# Designing a minibinder against a poplar Bet v I/major latex protein

A methionine on a helix of the target gives this site a flexible, greasy patch among glutamines, lysines and glutamates. Nearby runs a β-strand rich in serine and threonine. The target is a Bet v I/Major latex protein domain-containing protein from Populus, and the sequence may cover just one domain.

Target sequence: MALKLEPPKKRSRASPFEIGSGFLLWLFKALFVDAAEVMPQALPQAIKSIAILEGDGGPGTIKQTYFGDGQYVASLEERTDAIDKENLSYAYTVFEGDALANTYEKIFNESKIEASPDRGSVCKTSTTYYTVGNMDAKADEIKDGQEKQMGLFKAIETYL

Starting binder: MSDDDDDPIITIEVEYRIKDGKVEIEELVVEVENSDNPELSEEILKSLDFPYLTFYRLAIVIKL

In silico complex, binder last:
């Protein structure tokens, strides 16, 4: 049973520091560290499965995502490049799979979660598409990937 | 030495704000480098229709 995806319990008001630290770490785990378990549950229409092909979840881990036959692209493979639980940053590279087709050499993502001065949280993401041979990227492919990312973030609202 | 490294590079930056029980996109930036298509960044930006966005800052950066 994957109970680690549950948000922090809201039984009583803790100190602002304790609540902020626990929530930020929970958010980091849900969005990035435990994405293989979270994404198929949060976006079942878009993501059928994510398999760990190699590694234990740390840097160097290889994951394969299967989106399903009806999706814009069927699959991708990614390598976890970096995880920093103290600074809440995560980086990975899509290096193979249908998502690259003959259009991209690789796709790189960096993400970082920060506390906001207005008592909220901000997740800053950067996705970089490296094209092959001066081929123009297809806007629909980029849209599809970014919509999946937004869907995951929006699914977090059910736990707020 | 790195002649093939002049291929187009597209960067999408998104800031998600999580506050008061809501997740909103606060900033969306599309940056395109090394492209012969001057409309590509705008095409990409127009295609990004996020249904959960209530406020955001849009920016297009084209680098040649």
């Amino acid at each position: 049973m994957a109970l680690k995806l549950e948000p922090p319990k809201k039984r009583s008001r803790a100190s602002p520091f304790e609540i902020g630290s626990g929530f930020l770490l929970w958010l980091f785990k849900a969005l990035f560290v435990d994405a293989a378990e979270v994404m198929p549950q949060a976006l079942p229409q878009a993501i059928k499965s994510i398999a760990i092909l190699e590694g234990d979840g740390g840097p160097g881990t290889i994951k394969q995502t299967y989106f399903g036959d009806g999706q814009y692209v069927a699959s991708l493979e990614e390598r976890t490049d970096a995880i920093d639980k103290e600074n809440l940053s995560y980086a990975y590279t899509v290096f193979e799979g249908d998502a690259l087709a003959n259009t991209y050499e690789k796709i790189f993502n960096e993400s970082k979660i920060e506390a906001s001065p207005d008592r909220g949280s901000v997740c800053k993401t950067s996705t970089t598409y490296y094209t092959v041979g001066n081929m123009d990227a297809k806007a629909d492919e980029i849209k599809d990937g970014q919509e999946k990312q937004m869907g995951l973030f929006k699914a977090i609202e059910t736990y707020l | 030495m790195s002649d093939d490294d002049d291929d187009p590079i597209i960067t999408i930056e998104v800031e998600y704000r999580i506050k008061d029980g809501k997740v909103e996109i606060e900033e969306l930036v599309v940056e395109v480098e090394n492209s012969d298509n001057p409309e590509l960044s705008e095409e990409i930006l127009k295609s990004l229709d996020f249904p959960y966005l209530t406020f955001y800052r849009l920016a297009i950066v084209i680098k040649l």

Every structure and binding outcome here comes from computation, and none has been measured.

The starting binder pairs its first strand with the target's strand, backbone to backbone, from Ser121 to Thr131. Its second strand, helix and following loop lie against the target's helical residues, including that methionine, Met150. Each design edits the baseline, the best binder so far, and is compared with it. Residues numbered up to 64 are the binder's unless marked otherwise, and higher numbers are the target's.

## Design 1

Asp7→Gln, Thr11→Leu, Val23→Lys and Tyr52→Trp are predicted to destabilize the complex severely. In the baseline, Asp7 hydrogen-bonds to the target's Gly133 backbone, Thr11 skims its strand, Val23 rests on Phe153 and Glu157, and Tyr52 lies against Met150 and Lys154. The edited binder cannot be placed reliably, so there are no new contacts to explain the result.

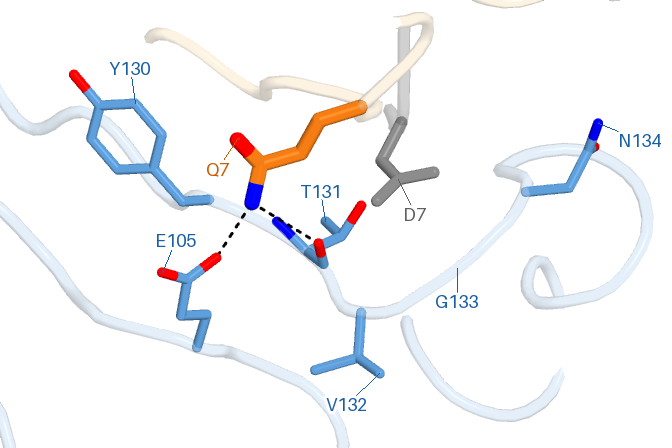
Asp7→Gln near the target's Val132 and Gly133, with the old side chain gray, the new one orange and target residues blue. Dashes in these pictures mark polar contacts in a single prediction; only those that persist from model to model count as bonds in the text.

## Design 2

With Val14→Lys, Ser35→Asp, Asn37→Ile and Ser47→Arg, the modelled interface deteriorates. Lys14 keeps its strand pairing with Thr125 but loses an additional hydrogen bond there. Arg47 gives up serine's packing against Ala139 and Lys143, bonding to Gln146 through its backbone instead. Asp35 picks up Met135, while Ile37 stays clear. The binder moves and Ile12 leaves Ile142, perhaps because the long, charged side chains fit poorly.

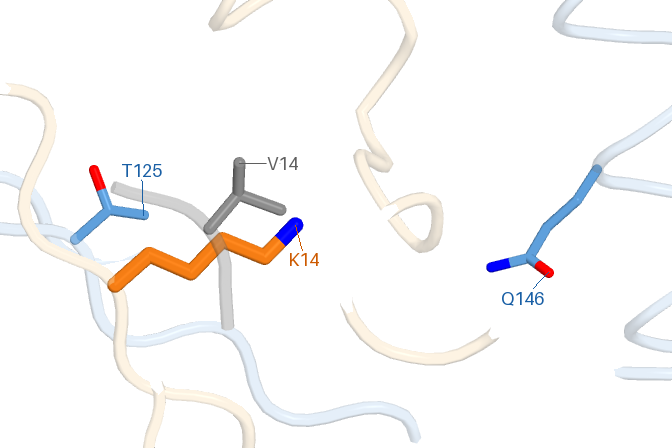
Val14→Lys beside the target's Thr125 and Gln146.

## Design 3

The binder carrying Pro8→His and Ile12→His is predicted to bind far more weakly. Both histidines keep their strand pairing, and His8 trades Asn134 for Met135. His12, however, loses isoleucine's contacts with Ile142 and Gln146 as the binder slips. A polar ring is probably a poor substitute for an aliphatic side chain against the target's Ile142.

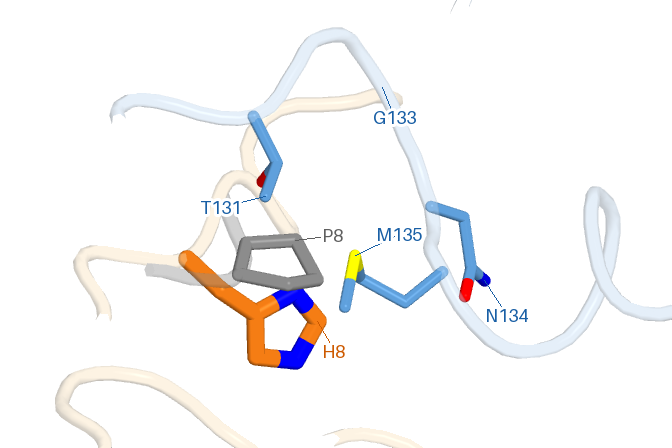
Pro8→His with the target's Thr131, Asn134 and Met135.

## Design 4

Ile12→Pro, Glu15→Met, Leu40→Arg and Phe50→His make the modelled interface deteriorate sharply. Pro12 contacts Thr127 and Tyr129 instead of Ile142 and Gln146, and its missing amide hydrogen suits a strand poorly. His50 loses phenylalanine's hold on Gln146 and Met150. Met15 adds Val122, and Arg40 stays peripheral. The binder is displaced, and lost packing against the target's helix is a plausible cause.

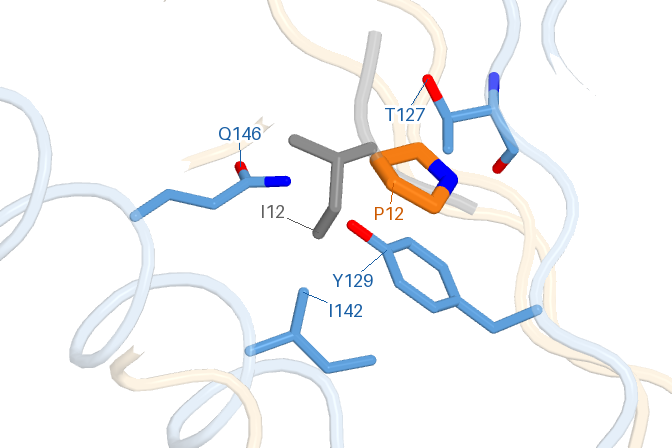
Ile12→Pro among the target's Thr127, Tyr129, Ile142 and Gln146.

## Design 5

After Ile9→Leu and Tyr16→His, predicted binding is essentially unchanged, and the baseline stays. His16 keeps Phe153 and its pairing with Cys123, but loses tyrosine's contacts with Thr125, Gln149 and Met150. Meanwhile Leu9 adds Thr128 to its Tyr130 contact, Thr11 hydrogen-bonds to Thr128, and Glu15 forms a salt bridge with Arg119. These gains may offset the smaller ring.

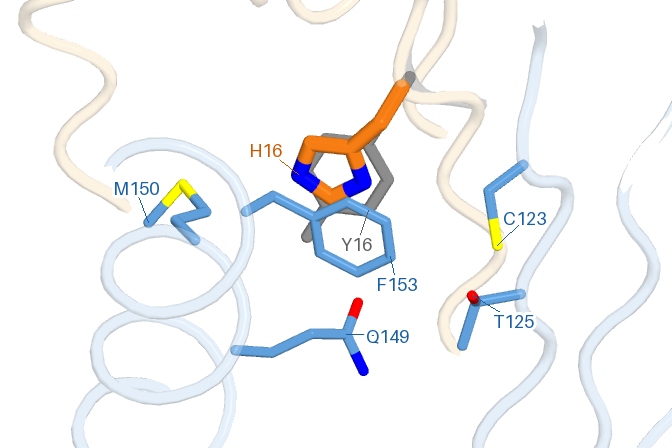
Tyr16→His with the target's Thr125, Gln149, Met150 and Phe153.

## Design 6

Glu13→Asp and Leu53→Phe are predicted to stabilize the complex. Where glutamate merely lay against the target's Ser126, the shorter aspartate hydrogen-bonds to it. Leu53 had no lasting partner, whereas Phe53 reaches Met150 and Lys154, whose hydrocarbon stretches suit an aromatic ring. Thr11 also gains a hydrogen bond to Thr128. Either edit could be responsible, and both enter the baseline.

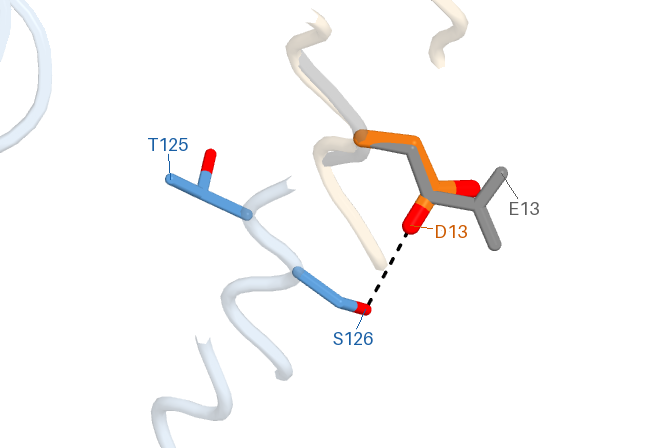
Glu13→Asp beside the target's Thr125 and Ser126.

## Design 7

With Asp7→Lys, Lys46→Ile, Ser47→Ala and Asp49→Lys, the modelled interface improves. Lys7 replaces a hydrogen bond to the Asn134 backbone with a salt bridge to Glu105, so the reversed charge finds a complementary partner. Ala47 still touches Lys143, though its backbone hydrogen bond there is gone. Ile46 and Lys49 do not engage the target. The salt bridge is the likeliest explanation, but it is not tested alone, and all four edits carry forward.

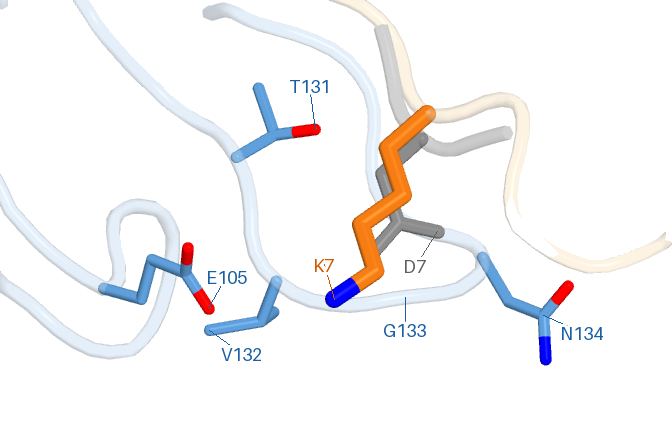
Asp7→Lys with the target's Glu105, Gly133 and Asn134.

## Design 8

Phe55→Tyr and Arg57→Lys give a binder predicted to bind much more weakly. Neither residue at position 55 holds the target. Arg57 sat near the like-charged Arg119, while Lys57 meets the target's Met39 in a displaced complex that loses the Ile10 contact with Ala137. The local contacts do not explain why such conservative edits cost so much.

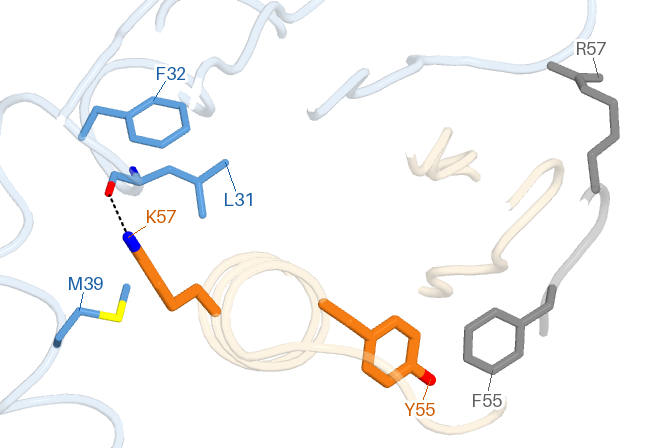
Arg57→Lys and Phe55→Tyr with the target's Leu31, Phe32 and Met39, the old binder overlaid on the new pose.

## Design 9

Combining Pro8→Val, Tyr16→Trp, Val23→Ile and Tyr52→Phe is predicted to destabilize the complex greatly. Trp16 hydrogen-bonds to Thr125 but abandons Gln149, Met150 and Phe153, and Ile23 lets go of Phe153 and Glu157. Phe52 trades a backbone hydrogen bond to Lys154 for contact with Phe153, while Val8 moves to Lys138. The larger side chains at 16 and 23 may push the binder out of position.

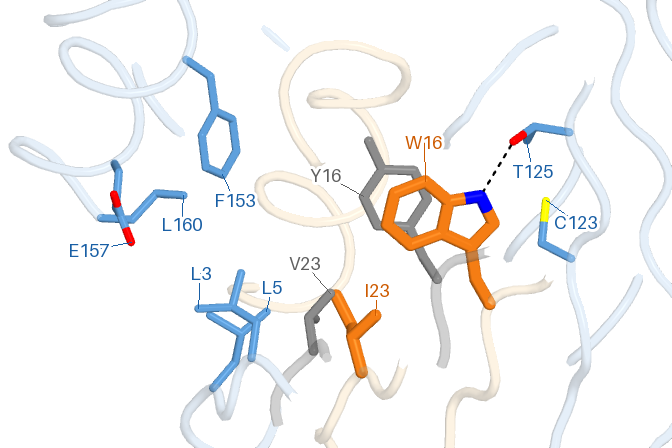
Tyr16→Trp and Val23→Ile with the target's Cys123, Thr125, Phe153 and Glu157.

## Design 10

For Val14→Thr with Phe50→Ile, the prediction is weaker binding. Thr14 stays paired with Thr125 but loses the additional hydrogen bond, a loss design 5 tolerated. Phe50 spanned Lys143, Glu147 and Met150, whereas isoleucine only brushes Met150. The missing ring therefore seems the likelier cause.

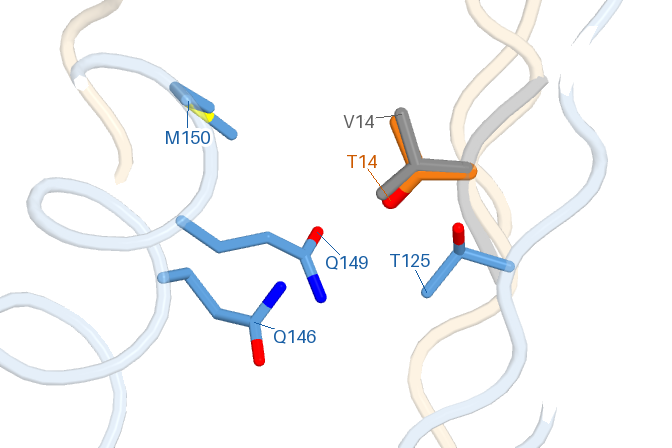
Val14→Thr with the target's Thr125, Gln146, Gln149 and Met150.

## Design 11

The modelled interface deteriorates badly with Thr11→Tyr and Ile44→Asp. Tyr11 leans on Thr128 without threonine's hydrogen bond. Ile44 tied the binder's helix to Ala139 and Ile142, and Asp44 contacts neither. The binder docks in another arrangement, plausibly because a carboxylate is costly to bury against that nonpolar surface.

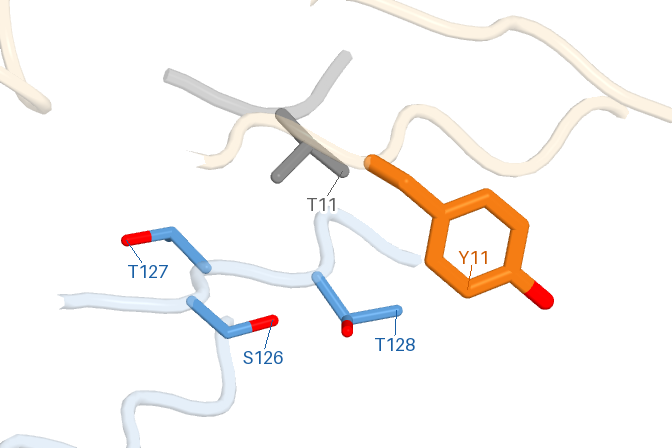
Thr11→Tyr along the target's Ser126, Thr127 and Thr128.

## Design 12

Asp20→Gln and Glu43→Asp are predicted to weaken binding greatly. Asp20 only grazed the target's Pro16, and glutamine loses even that. Position 43 exchanges a faint contact with Ala139 for one with Ile142. The binder moves and Ile10 loses Ala137 and Ile142, but these marginal edits offer no clear reason why.

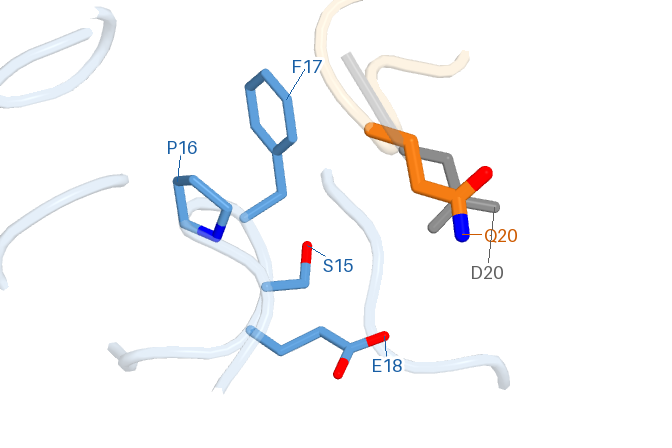
Asp20→Gln near the target's Pro16 and Phe17.

## Design 13

A large predicted destabilization follows Lys19→His and Tyr52→Glu. Lys19 hydrogen-bonded to the Asp118 backbone and lay along Arg119 and Gly120, and the shorter histidine keeps only fleeting contacts. Glu52 loses the backbone hydrogen bond to Lys154 and finds no salt bridge to replace it. Ile18 also leaves the target's Leu27, suggesting that this end of the interface loosens.

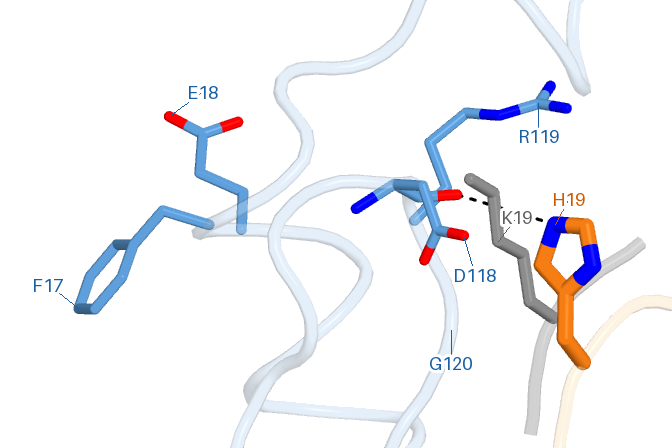
Lys19→His with the target's Asp118, Arg119 and Gly120.

## Design 14

Ile10→Thr, Asp13→Ala, Tyr16→His and Phe53→Met leave the binder predicted to bind more weakly. Thr10 preserves isoleucine's contacts, but Ala13 cannot make the Ser126 hydrogen bond, and Met53 drops Met150 and Lys154. His16 again keeps Phe153 while losing Gln149 and Met150, and Pro8 unpairs from Thr131. Since design 5 tolerated His16, the other edits are the stronger suspects.

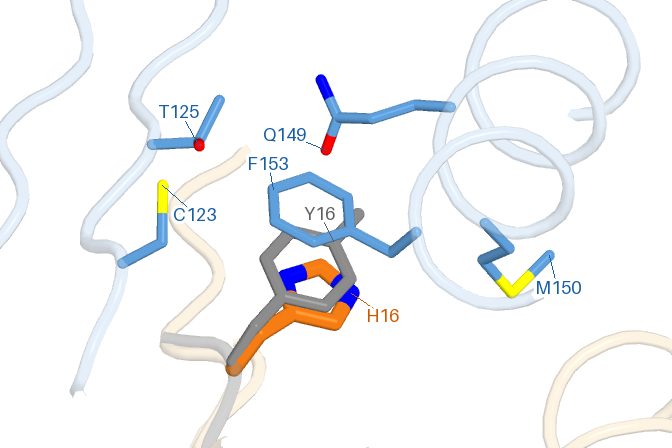
Tyr16→His with the target's Cys123, Gln149, Met150 and Phe153.

## Design 15

With Val14→Glu, Tyr16→Val, Ile25→Val and Leu40→Pro, the modelled interface deteriorates steeply. Glu14 and Val16 retain only their backbone pairing. Val25 no longer reaches Met150, and Pro40, a poor helix former, loses Ala137. The binder is displaced, suggesting that strand pairing cannot hold it in position once this much side-chain packing is gone.

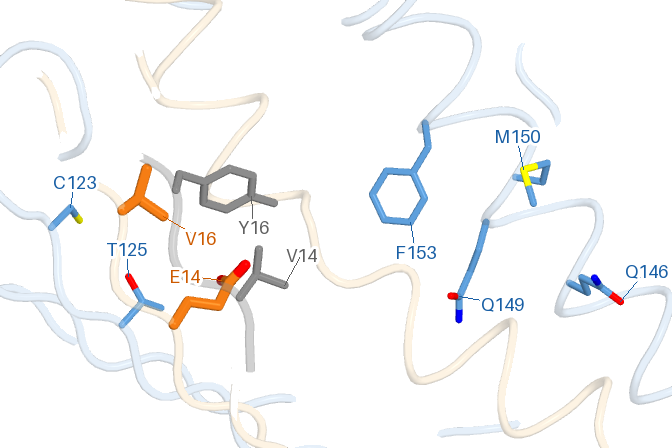
Tyr16→Val and Val14→Glu with the target's Thr125, Gln149, Met150 and Phe153.

## Design 16

Together, Asp13→Gly, Tyr16→Glu, Val23→Gln and Asn37→Ser are predicted to destabilize the complex heavily. Gly13 forfeits the Ser126 hydrogen bond, and Ser37 loses a faint contact with Asp136. Glu16 and Gln23 both leave Phe153, and the binder adopts another orientation. That aromatic surface probably needs less polar partners, and glycine may also weaken the strand.

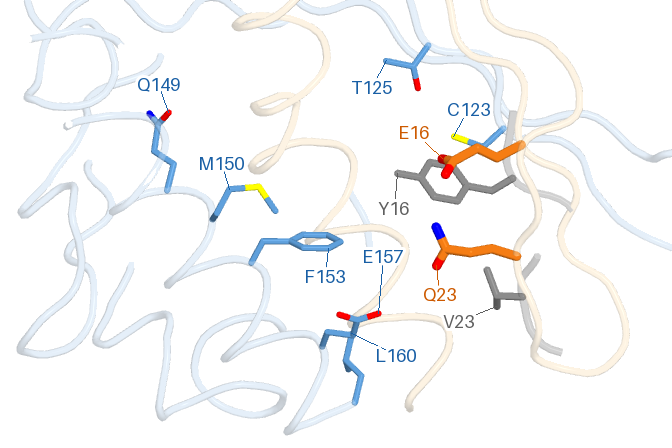
Tyr16→Glu and Val23→Gln with the target's Met150, Phe153 and Glu157.

## Design 17

The binder with Asp36→Glu and Phe53→Met is predicted to bind far more weakly. Position 36 loses only a glancing contact with Asp136. Met53 leaves Met150 and Lys154 for the target's Phe67 as the binder moves, and the Lys7 salt bridge breaks. With design 14, this suggests methionine cannot replace the ring, though neither design isolates that edit.

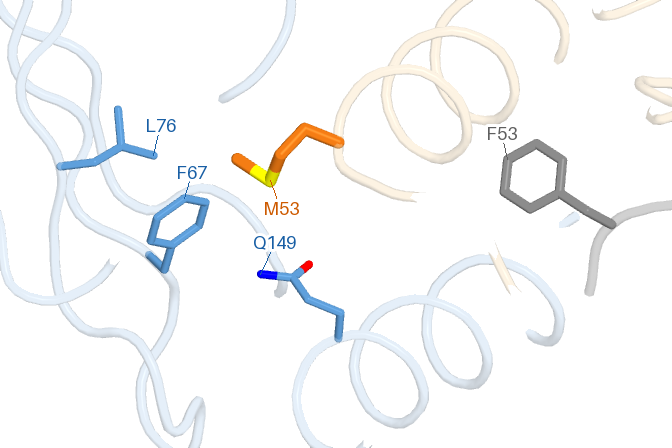
Phe53→Met with the target's Phe67, Leu76 and Gln149, the old binder overlaid on the new pose.

## The best design

Design 7 is the best overall, carrying Asp7→Lys, Glu13→Asp, Lys46→Ile, Ser47→Ala, Asp49→Lys and Leu53→Phe. Its interface is modelled with confidence, and it is predicted to bind far more tightly than the starting binder.

Final sequence: MSDDDDKPIITIDVEYRIKDGKVEIEELVVEVENSDNPELSEEILIALKFPYFTFYRLAIVIKL

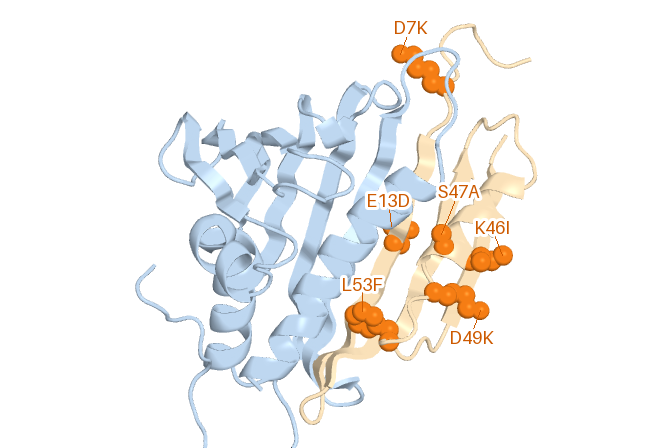
The final complex, with the target pale blue, the binder pale orange and side chains that differ from the start as orange spheres.

## What this target wants

The predictions favor a binder strand paired with the target from Ser121 to Thr131, backed by nonpolar packing against the neighboring helix. Because edits come in groups, each preference is an inference.

The favored side chains are aliphatic at binder positions 10, 12 and 44 around the target's Ile142, at 18 against its Phe23 and Leu27, at 23 against Phe153, and at 25 against Met150. Phenylalanines at 50 and 53 also cover Met150. Position 16 suits a moderately sized ring that reaches Phe153: tyrosine, or in one setting histidine.

Polar contacts complete the modelled interface. Thr11 and Asp13 offer short hydrogen-bonding side chains to the target's Thr128 and Ser126, while lysines at 7 and 19 reach Glu105 and the Asp118 backbone.

The predictions disfavor proline within the paired strand, charge at 14, 16, 23 or 44, extra bulk near Phe153, and removing the rings at 50 and 53. Even conservative edits at the margins accompany large predicted losses, so a residue with little target contact is not necessarily free to change.